User: How does this starting minibinder sit on its target, the Transcription regulator PadR N-terminal domain-containing protein from Bacillales?

Target: MSIQIVILGLLKEKEYHPYEMKKVILEHKWDQLFPVTDGNLYHAIRKLEKHKWIQAEKQEQVNNRPNRTVYQITDEGKHQLSEEIIEVFKKRMPEPRSLYPALLFIESPEIPAASEHIKAWISELKAESELQHDYQSVIPNLIQEHYKGLNEFYMNWFMKILQALEEKK

Starting binder: MLSSKEARRRALASLENYMQTGNEAYKEEAMRYAEMSGNPEFIALMRELFSLEGEERMDYLFENDEEIYGLYNA

A model of the two together, with the target as the first chain:
Amino acid sequence: MSIQIVILGLLKEKEYHPYEMKKVILEHKWDQLFPVTDGNLYHAIRKLEKHKWIQAEKQEQVNNRPNRTVYQITDEGKHQLSEEIIEVFKKRMPEPRSLYPALLFIESPEIPAASEHIKAWISELKAESELQHDYQSVIPNLIQEHYKGLNEFYMNWFMKILQALEEKK
Amino acid sequence: MLSSKEARRRALASLENYMQTGNEAYKEEAMRYAEMSGNPEFIALMRELFSLEGEERMDYLFENDEEIYGLYNA
Repeated sequence: MSIQIVILGLLKEKEYHPYEMKKVILEHKWDQLFPVTDGNLYHAIRKLEKHKWIQAEKQEQVNNRPNRTVYQITDEGKHQLSEEIIEVFKKRMPEPRSLYPALLFIESPEIPAASEHIKAWISELKAESELQHDYQSVIPNLIQEHYKGLNEFYMNWFMKILQALEEKK
Repeated sequence: MLSSKEARRRALASLENYMQTGNEAYKEEAMRYAEMSGNPEFIALMRELFSLEGEERMDYLFENDEEIYGLYNA
């Protein structure tokens, strides 16, 4: 799911062969930010092709080299990319690594809607961080402490993201 | 006593595990099931795929995946 944004985002810039896409991901160390495997790359490309969000163009080679298939994004694929970026912030997935592809490829058309969702998310985190309960037991209170710490970290991180997105406008 | 179709199915499941993990044991398992299938065309496709590495293997997969997988969907 997150790899789809990366593929569409790369193809919005220029045409790519699948190996070139893998090479770009590895050169940028994006595989350290989110999971990238040969399997999820392969399946995502075929899914995107089936939906007609990308299309293949074979490039014939000389001297008995295998044909290379180059992919390009379609107009429907560009629309899908924008929708998927916004949807990531609308869903508010609890695992922030799911946000990284969307943040890497977000551009001016997506920023207003994404920012609205991020602001709403910050408001929820603020409200949750004000809740306090004494479970009168060590382990549940430590779980609450950990959860509140994570919420405060994400709230501060999202505020920095909003500032960065406003500057990118 | 696996049927050819079931052996091919298992070979492809092992290929998927290999592609997801990089664990060479799954590559060996995939080839064993491919040979069990007795299907010469499938065996040849899988043998060529695994004879390649890195970029060339990825190229081969993208060029030939319809033949590798299409033997079940055609």

Advisor: All structures and binding effects here are computed, not measured. On the binder's first helix, Glu16, Met19 and Gln20 hydrogen-bond to target His43, Gly39 and Thr37, respectively. On its fourth helix, Met58 and Phe62 pack against a patch spanning target Pro18, Tyr19, Leu41, Tyr42 and Ile45, while Asp65 forms a salt bridge with target Arg46.

User: The template is the best design so far, initially this one. Does the binder change L71F retain, exceed or fall short of its binding?

Advisor: It is predicted to exceed it, and becomes the template. Neither leucine nor phenylalanine at this fourth-helix position touches the target steadily, so contacts don't explain the gain.

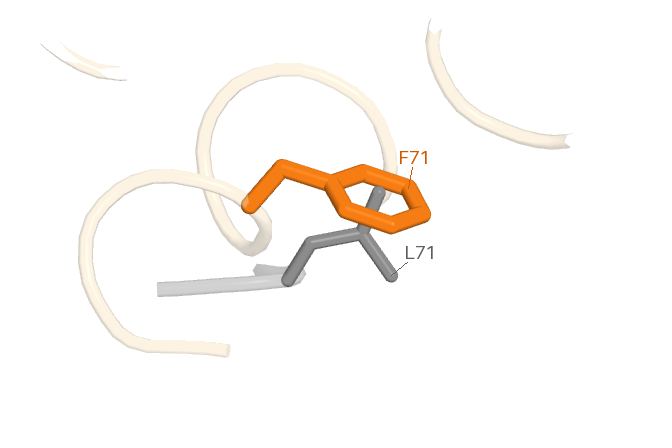
L71F, with the old binder overlaid on the new pose: old side chain gray, new orange, and no target residue (blue in close-ups) near enough to draw. Only one of the repeated predictions is pictured each time, with dashes for its possible hydrogen bonds; some don't hold up in repeat predictions, and the text doesn't count them.

User: Does E16L hurt binding?

Advisor: Yes, badly, in the prediction, and no reliable pose emerges. Glu16 rests against target His43 and hydrogen-bonds to it. Leucine's side chain cannot make that bond, a likely reason for the loss.

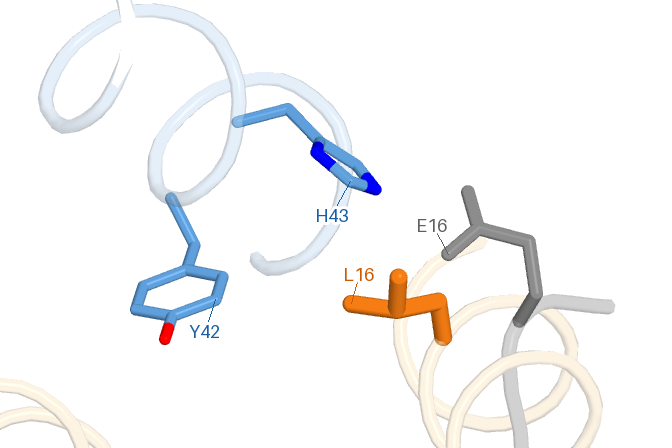
E16L beside target Tyr42 and His43.

User: True or false: G54R, M58E and Y69I together change binding very little.

Advisor: False; predicted binding deteriorates, and the placement becomes uncertain. In the template, loop residue Gly54 grazes target Tyr19, Met58 lies against target Pro18 and Tyr19, and Tyr69 against target Tyr42. A charge on that nonpolar patch could be costly, but the changes can't be separated.

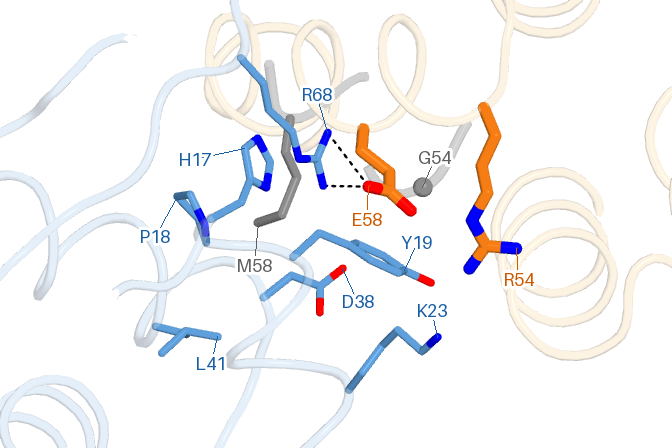
M58E and G54R near target Pro18, Tyr19 and Leu41.

User: Is E55R predicted to strengthen or weaken binding?

Advisor: Neither, so the template stays. Both fourth-helix side chains pack against target His17 and Tyr19. Arginine trades a salt bridge with target Arg68 for one with target Glu20, while sitting near Arg68's like charge. These effects may roughly cancel.

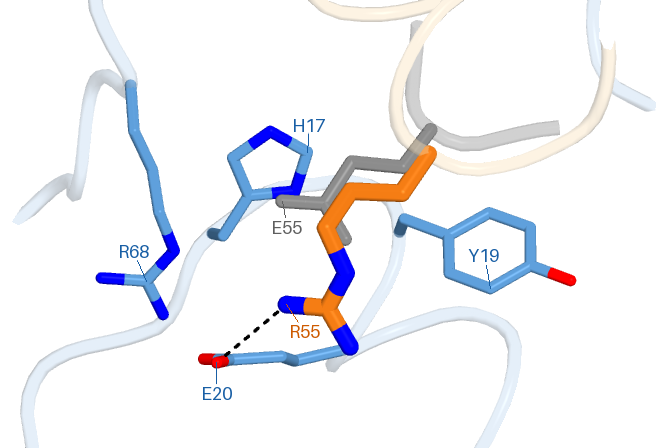
E55R with target His17, Tyr19, Glu20 and Arg68.

User: Is it correct that combining E16Y, M19L and M58T outperforms the template?

Advisor: Incorrect; it is predicted to underperform greatly, with no dependable pose. It replaces Glu16, the partner of target His43, along with Met19, which covers target Gly39 and Tyr42, and Met58, which covers target Pro18 and Tyr19. Losing Glu16 may suffice, given E16L, but any could contribute.

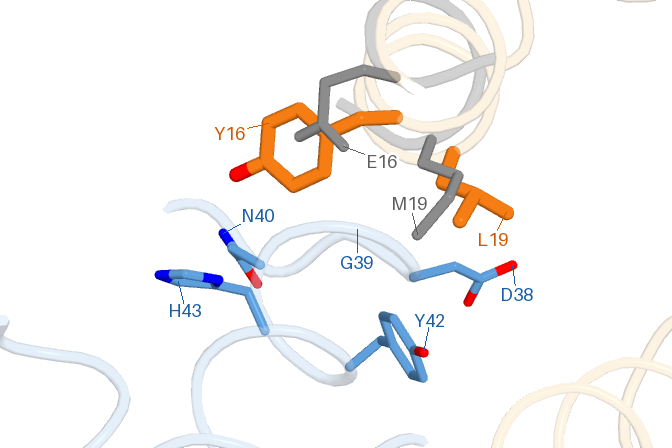
M19L and E16Y near target Gly39, Tyr42 and His43.

User: Does E63K retain, exceed or fall short of the template's binding?

Advisor: It is predicted to retain it, and the template stands. Glu63, on the fourth helix, only brushes target Lys58 and Asn67 in this template. Lysine makes no lasting contact, so there seems little to lose.

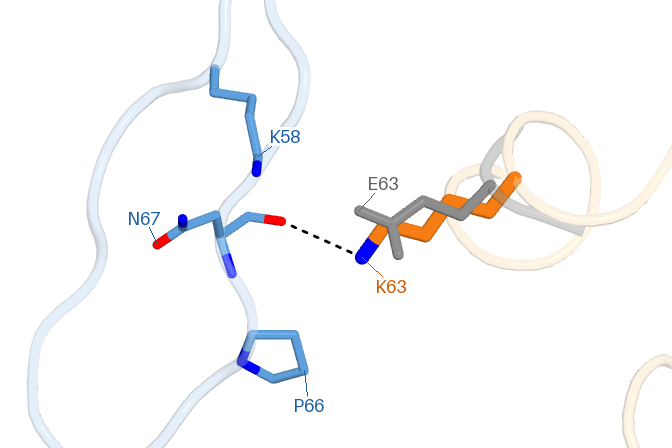
E63K near target Lys58, Pro66 and Asn67.

User: Does E63P hurt binding?

Advisor: Yes, predicted binding drops. Proline gives up the same faint contacts that lysine does, so the cause probably lies in the backbone: lacking an amide hydrogen, proline can distort the helix carrying much of the interface.

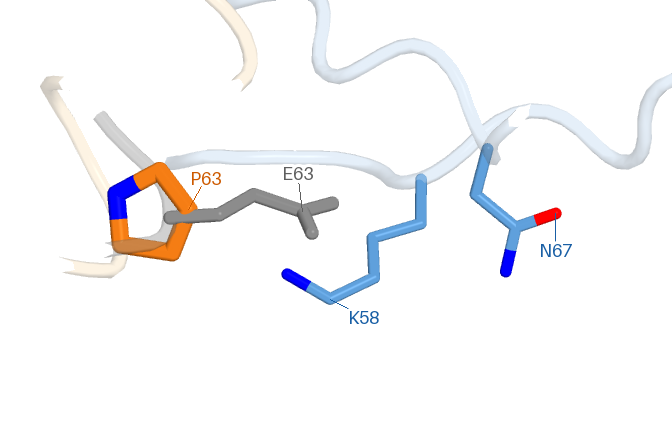
E63P near target Lys58 and Asn67.

User: True or false: L52F, E56D and M58F together change binding very little.

Advisor: False; predicted binding improves, making this the template. Loop residue Phe52 reaches target Pro66, where leucine had no steady contact. Asp56 keeps glutamate's salt bridge with target Arg65 and also meets Pro66. Phe58 extends methionine's packing on target Pro18 and Tyr19 to Asp38 and Leu41. Broader coverage may help, though this design singles out no change.

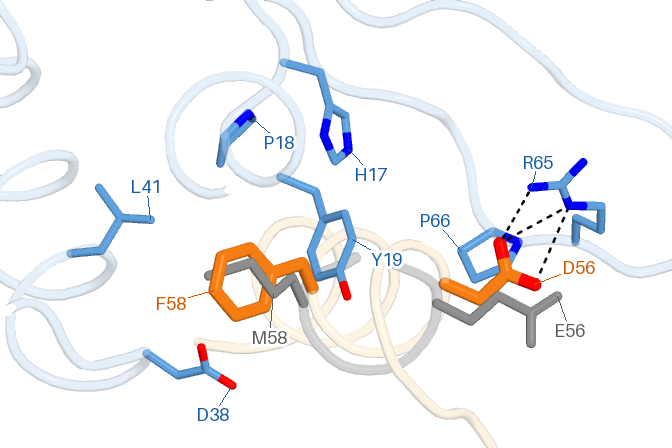
M58F and E56D with target Pro18, Tyr19, Asp38, Leu41, Arg65 and Pro66.

User: Does the reversal F58M strengthen or weaken binding?

Advisor: Neither; predicted binding stays about the same, and Phe58 remains. Methionine still covers target Tyr19 and Leu41, though not Pro18 or Asp38. Either large hydrophobic residue apparently serves, suggesting the previous gain owes more to L52F, E56D or both.

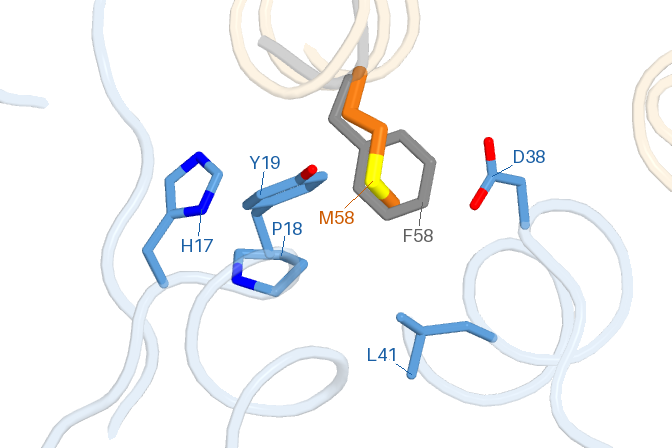
F58M with target Pro18, Tyr19, Asp38 and Leu41.

User: Is it correct that F62E outperforms the template?

Advisor: Correct, as modelled, and it becomes the template. Glutamate loses the ring's packing on target Pro18 and Ile45 but keeps contact with Tyr42, Arg46 and Tyr71, including the backbone hydrogen bond to Arg46. It adds a hydrogen bond to target Tyr71, and binder Phe58 now reaches target Tyr42. An acidic group plausibly suits this pocket of hydroxyls and arginine.

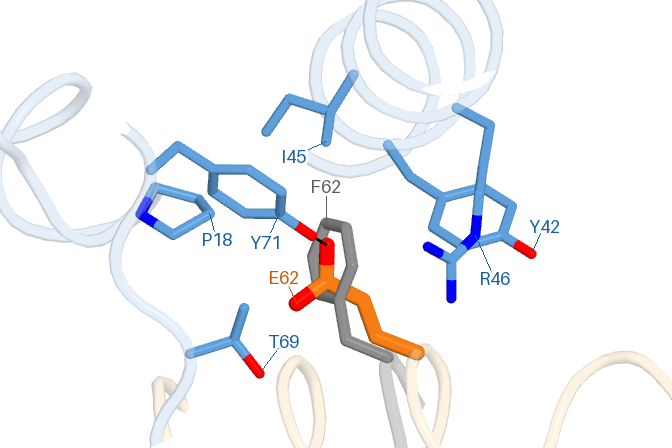
F62E among target Pro18, Tyr42, Ile45, Arg46 and Tyr71.

User: Does G22K retain, exceed or fall short of the template's binding?

Advisor: It is predicted to fall far short, with no trustworthy pose. Gly22 has no regular target contact, so lost contacts offer no explanation. The loop after the first helix may need a backbone shape that glycine adopts most easily.

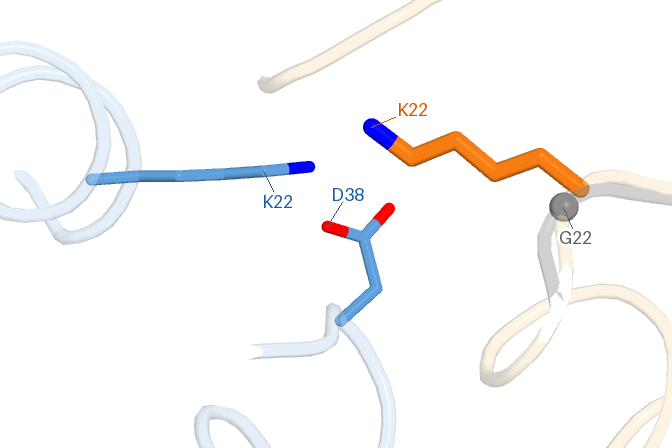
G22K overlaid on the earlier pose, near target Lys22 and Asp38.

User: Do E55A, F58A and D59N together hurt binding?

Advisor: Yes, predicted binding falls sharply, and the binder sits differently. Ala55 loses the salt bridge to target Arg68 and merely grazes target Leu26. Ala58 keeps only target Tyr19 from the ring's broad footprint. Asn59 lacks aspartate's hydrogen bond to target His17. This stretch probably anchors the helix, though each change's share is unknown.

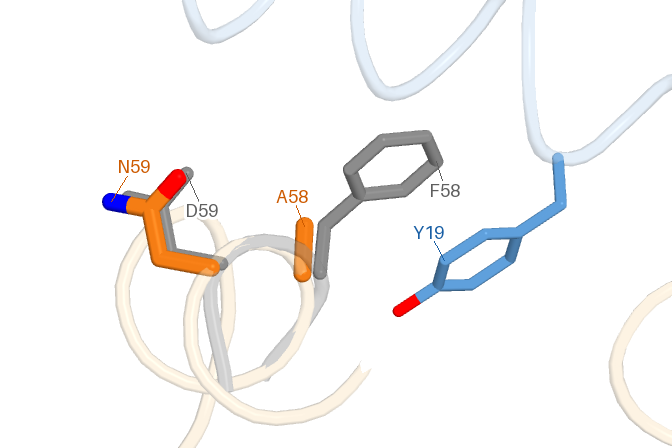
F58A and D59N near target Tyr19, with the old binder overlaid on the new pose.

User: True or false: Q20Y changes binding very little.

Advisor: True in the prediction, so Gln20 stays. Tyrosine gives up the hydrogen bond to target Thr37, keeps contact with Gly39 and spreads onto Asn40 and His43. Binder Glu16 meanwhile loses its packing on His43, so this looks like an even trade.

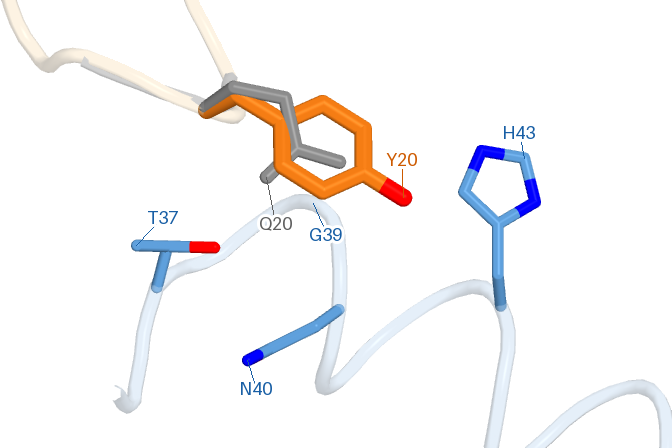
Q20Y with target Thr37, Gly39, Asn40 and His43.

User: Is E63N predicted to strengthen or weaken binding?

Advisor: To strengthen it, and it becomes the template. By now Glu63 packs and hydrogen-bonds against target Asn67. Asparagine keeps only the bond to that residue's backbone, while binder Asp59 shifts its packing from target Asn67 to Arg68. A shorter, neutral side chain may fit this target loop better, but the contacts give no clear reason.

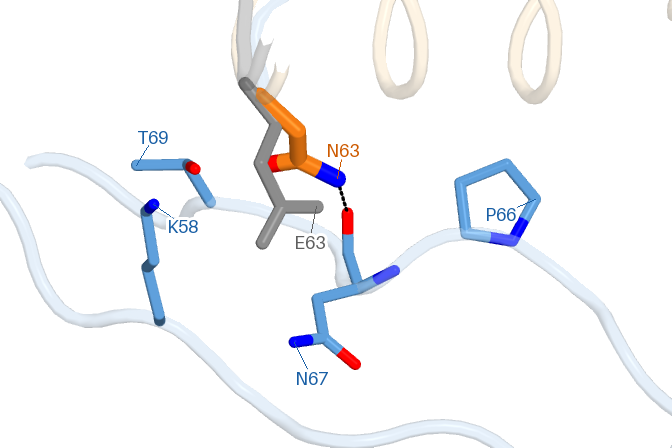
E63N near target Lys58, Pro66, Asn67 and Thr69.

User: Is it correct that combining E55I, D56E and Y60L outperforms the template?

Advisor: Incorrect; it is predicted to do far worse, without a reliable pose. Isoleucine cannot replace Glu55's salt bridge to target Arg68, glutamate lengthens the partner of target Arg65, and leucine removes Tyr60's ring from target Pro66. Earlier designs accommodate Glu56, so the other changes are likelier causes, though neither is isolated.

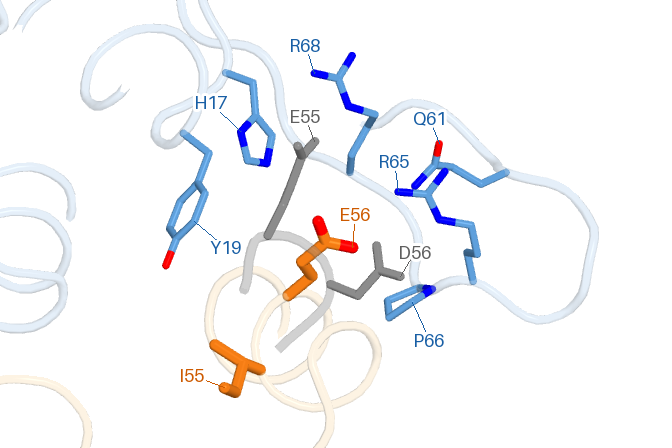
D56E and E55I overlaid on the earlier pose, near target Tyr19, Arg65, Pro66 and Arg68.

User: Does G54L retain, exceed or fall short of the template's binding?

Advisor: It is predicted to fall far short. Like glycine, leucine only skims target Tyr19. Binder Phe58 loses target Asp38, while binder Asp59 gains target Asn67 and binder Asn63 bonds to target Lys58. Such small shifts hardly explain the drop. The turn into the fourth helix may need glycine, which would also fit the design containing G54R.

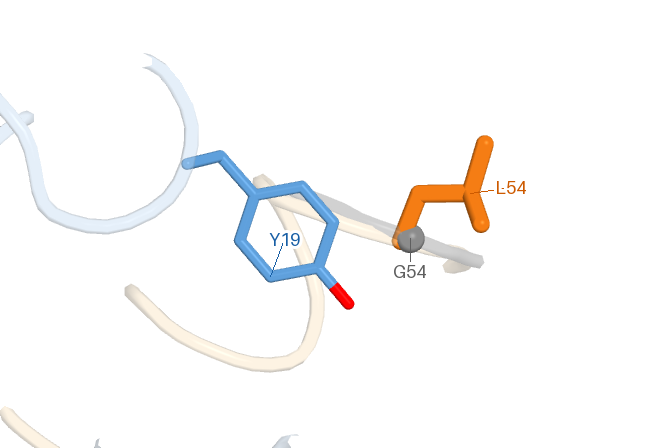
G54L beside target Tyr19.

User: Which design is best overall?

Advisor: The one carrying L52F, E56D, M58F, F62E, E63N and L71F. Its modelled interface is confident, and it is predicted to bind far better than the start.

Final binder: MLSSKEARRRALASLENYMQTGNEAYKEEAMRYAEMSGNPEFIALMRELFSFEGEDRFDYLENNDEEIYGFYNA

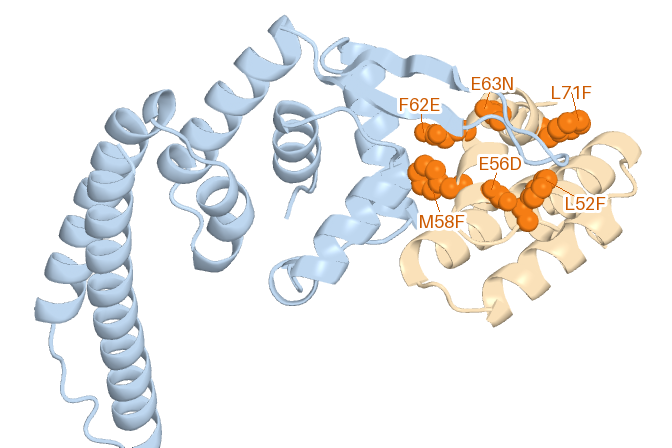
The final complex, target pale blue and binder pale orange, with side chains that differ from the start as orange spheres.

User: What does this target want from a binder?

Advisor: The predictions favor a large hydrophobic residue, phenylalanine or methionine, at binder position 58, over target Tyr19 and Leu41. Binder Met19, Leu61 and Tyr69 cover target Tyr42, while binder Phe52 and Tyr60 meet target Pro66.

Around that core, they favor polar partners: Glu16 for target His43, Glu62 for target Tyr71 and Asn63 for the backbone of target Asn67. The best design also pairs Asp56, Asp59 and Asp65 with target Arg65, His17 and Arg46, respectively. Binder position 55 accepts glutamate or arginine, and position 20 glutamine or tyrosine. Phe71 is favored despite lying off the interface.

The predictions argue against leucine at binder position 16, proline at 63, stripping positions 55, 58 and 59 of their contacts together, and replacing Gly22 or Gly54 with bulky residues, even though those glycines make little or no contact with the target.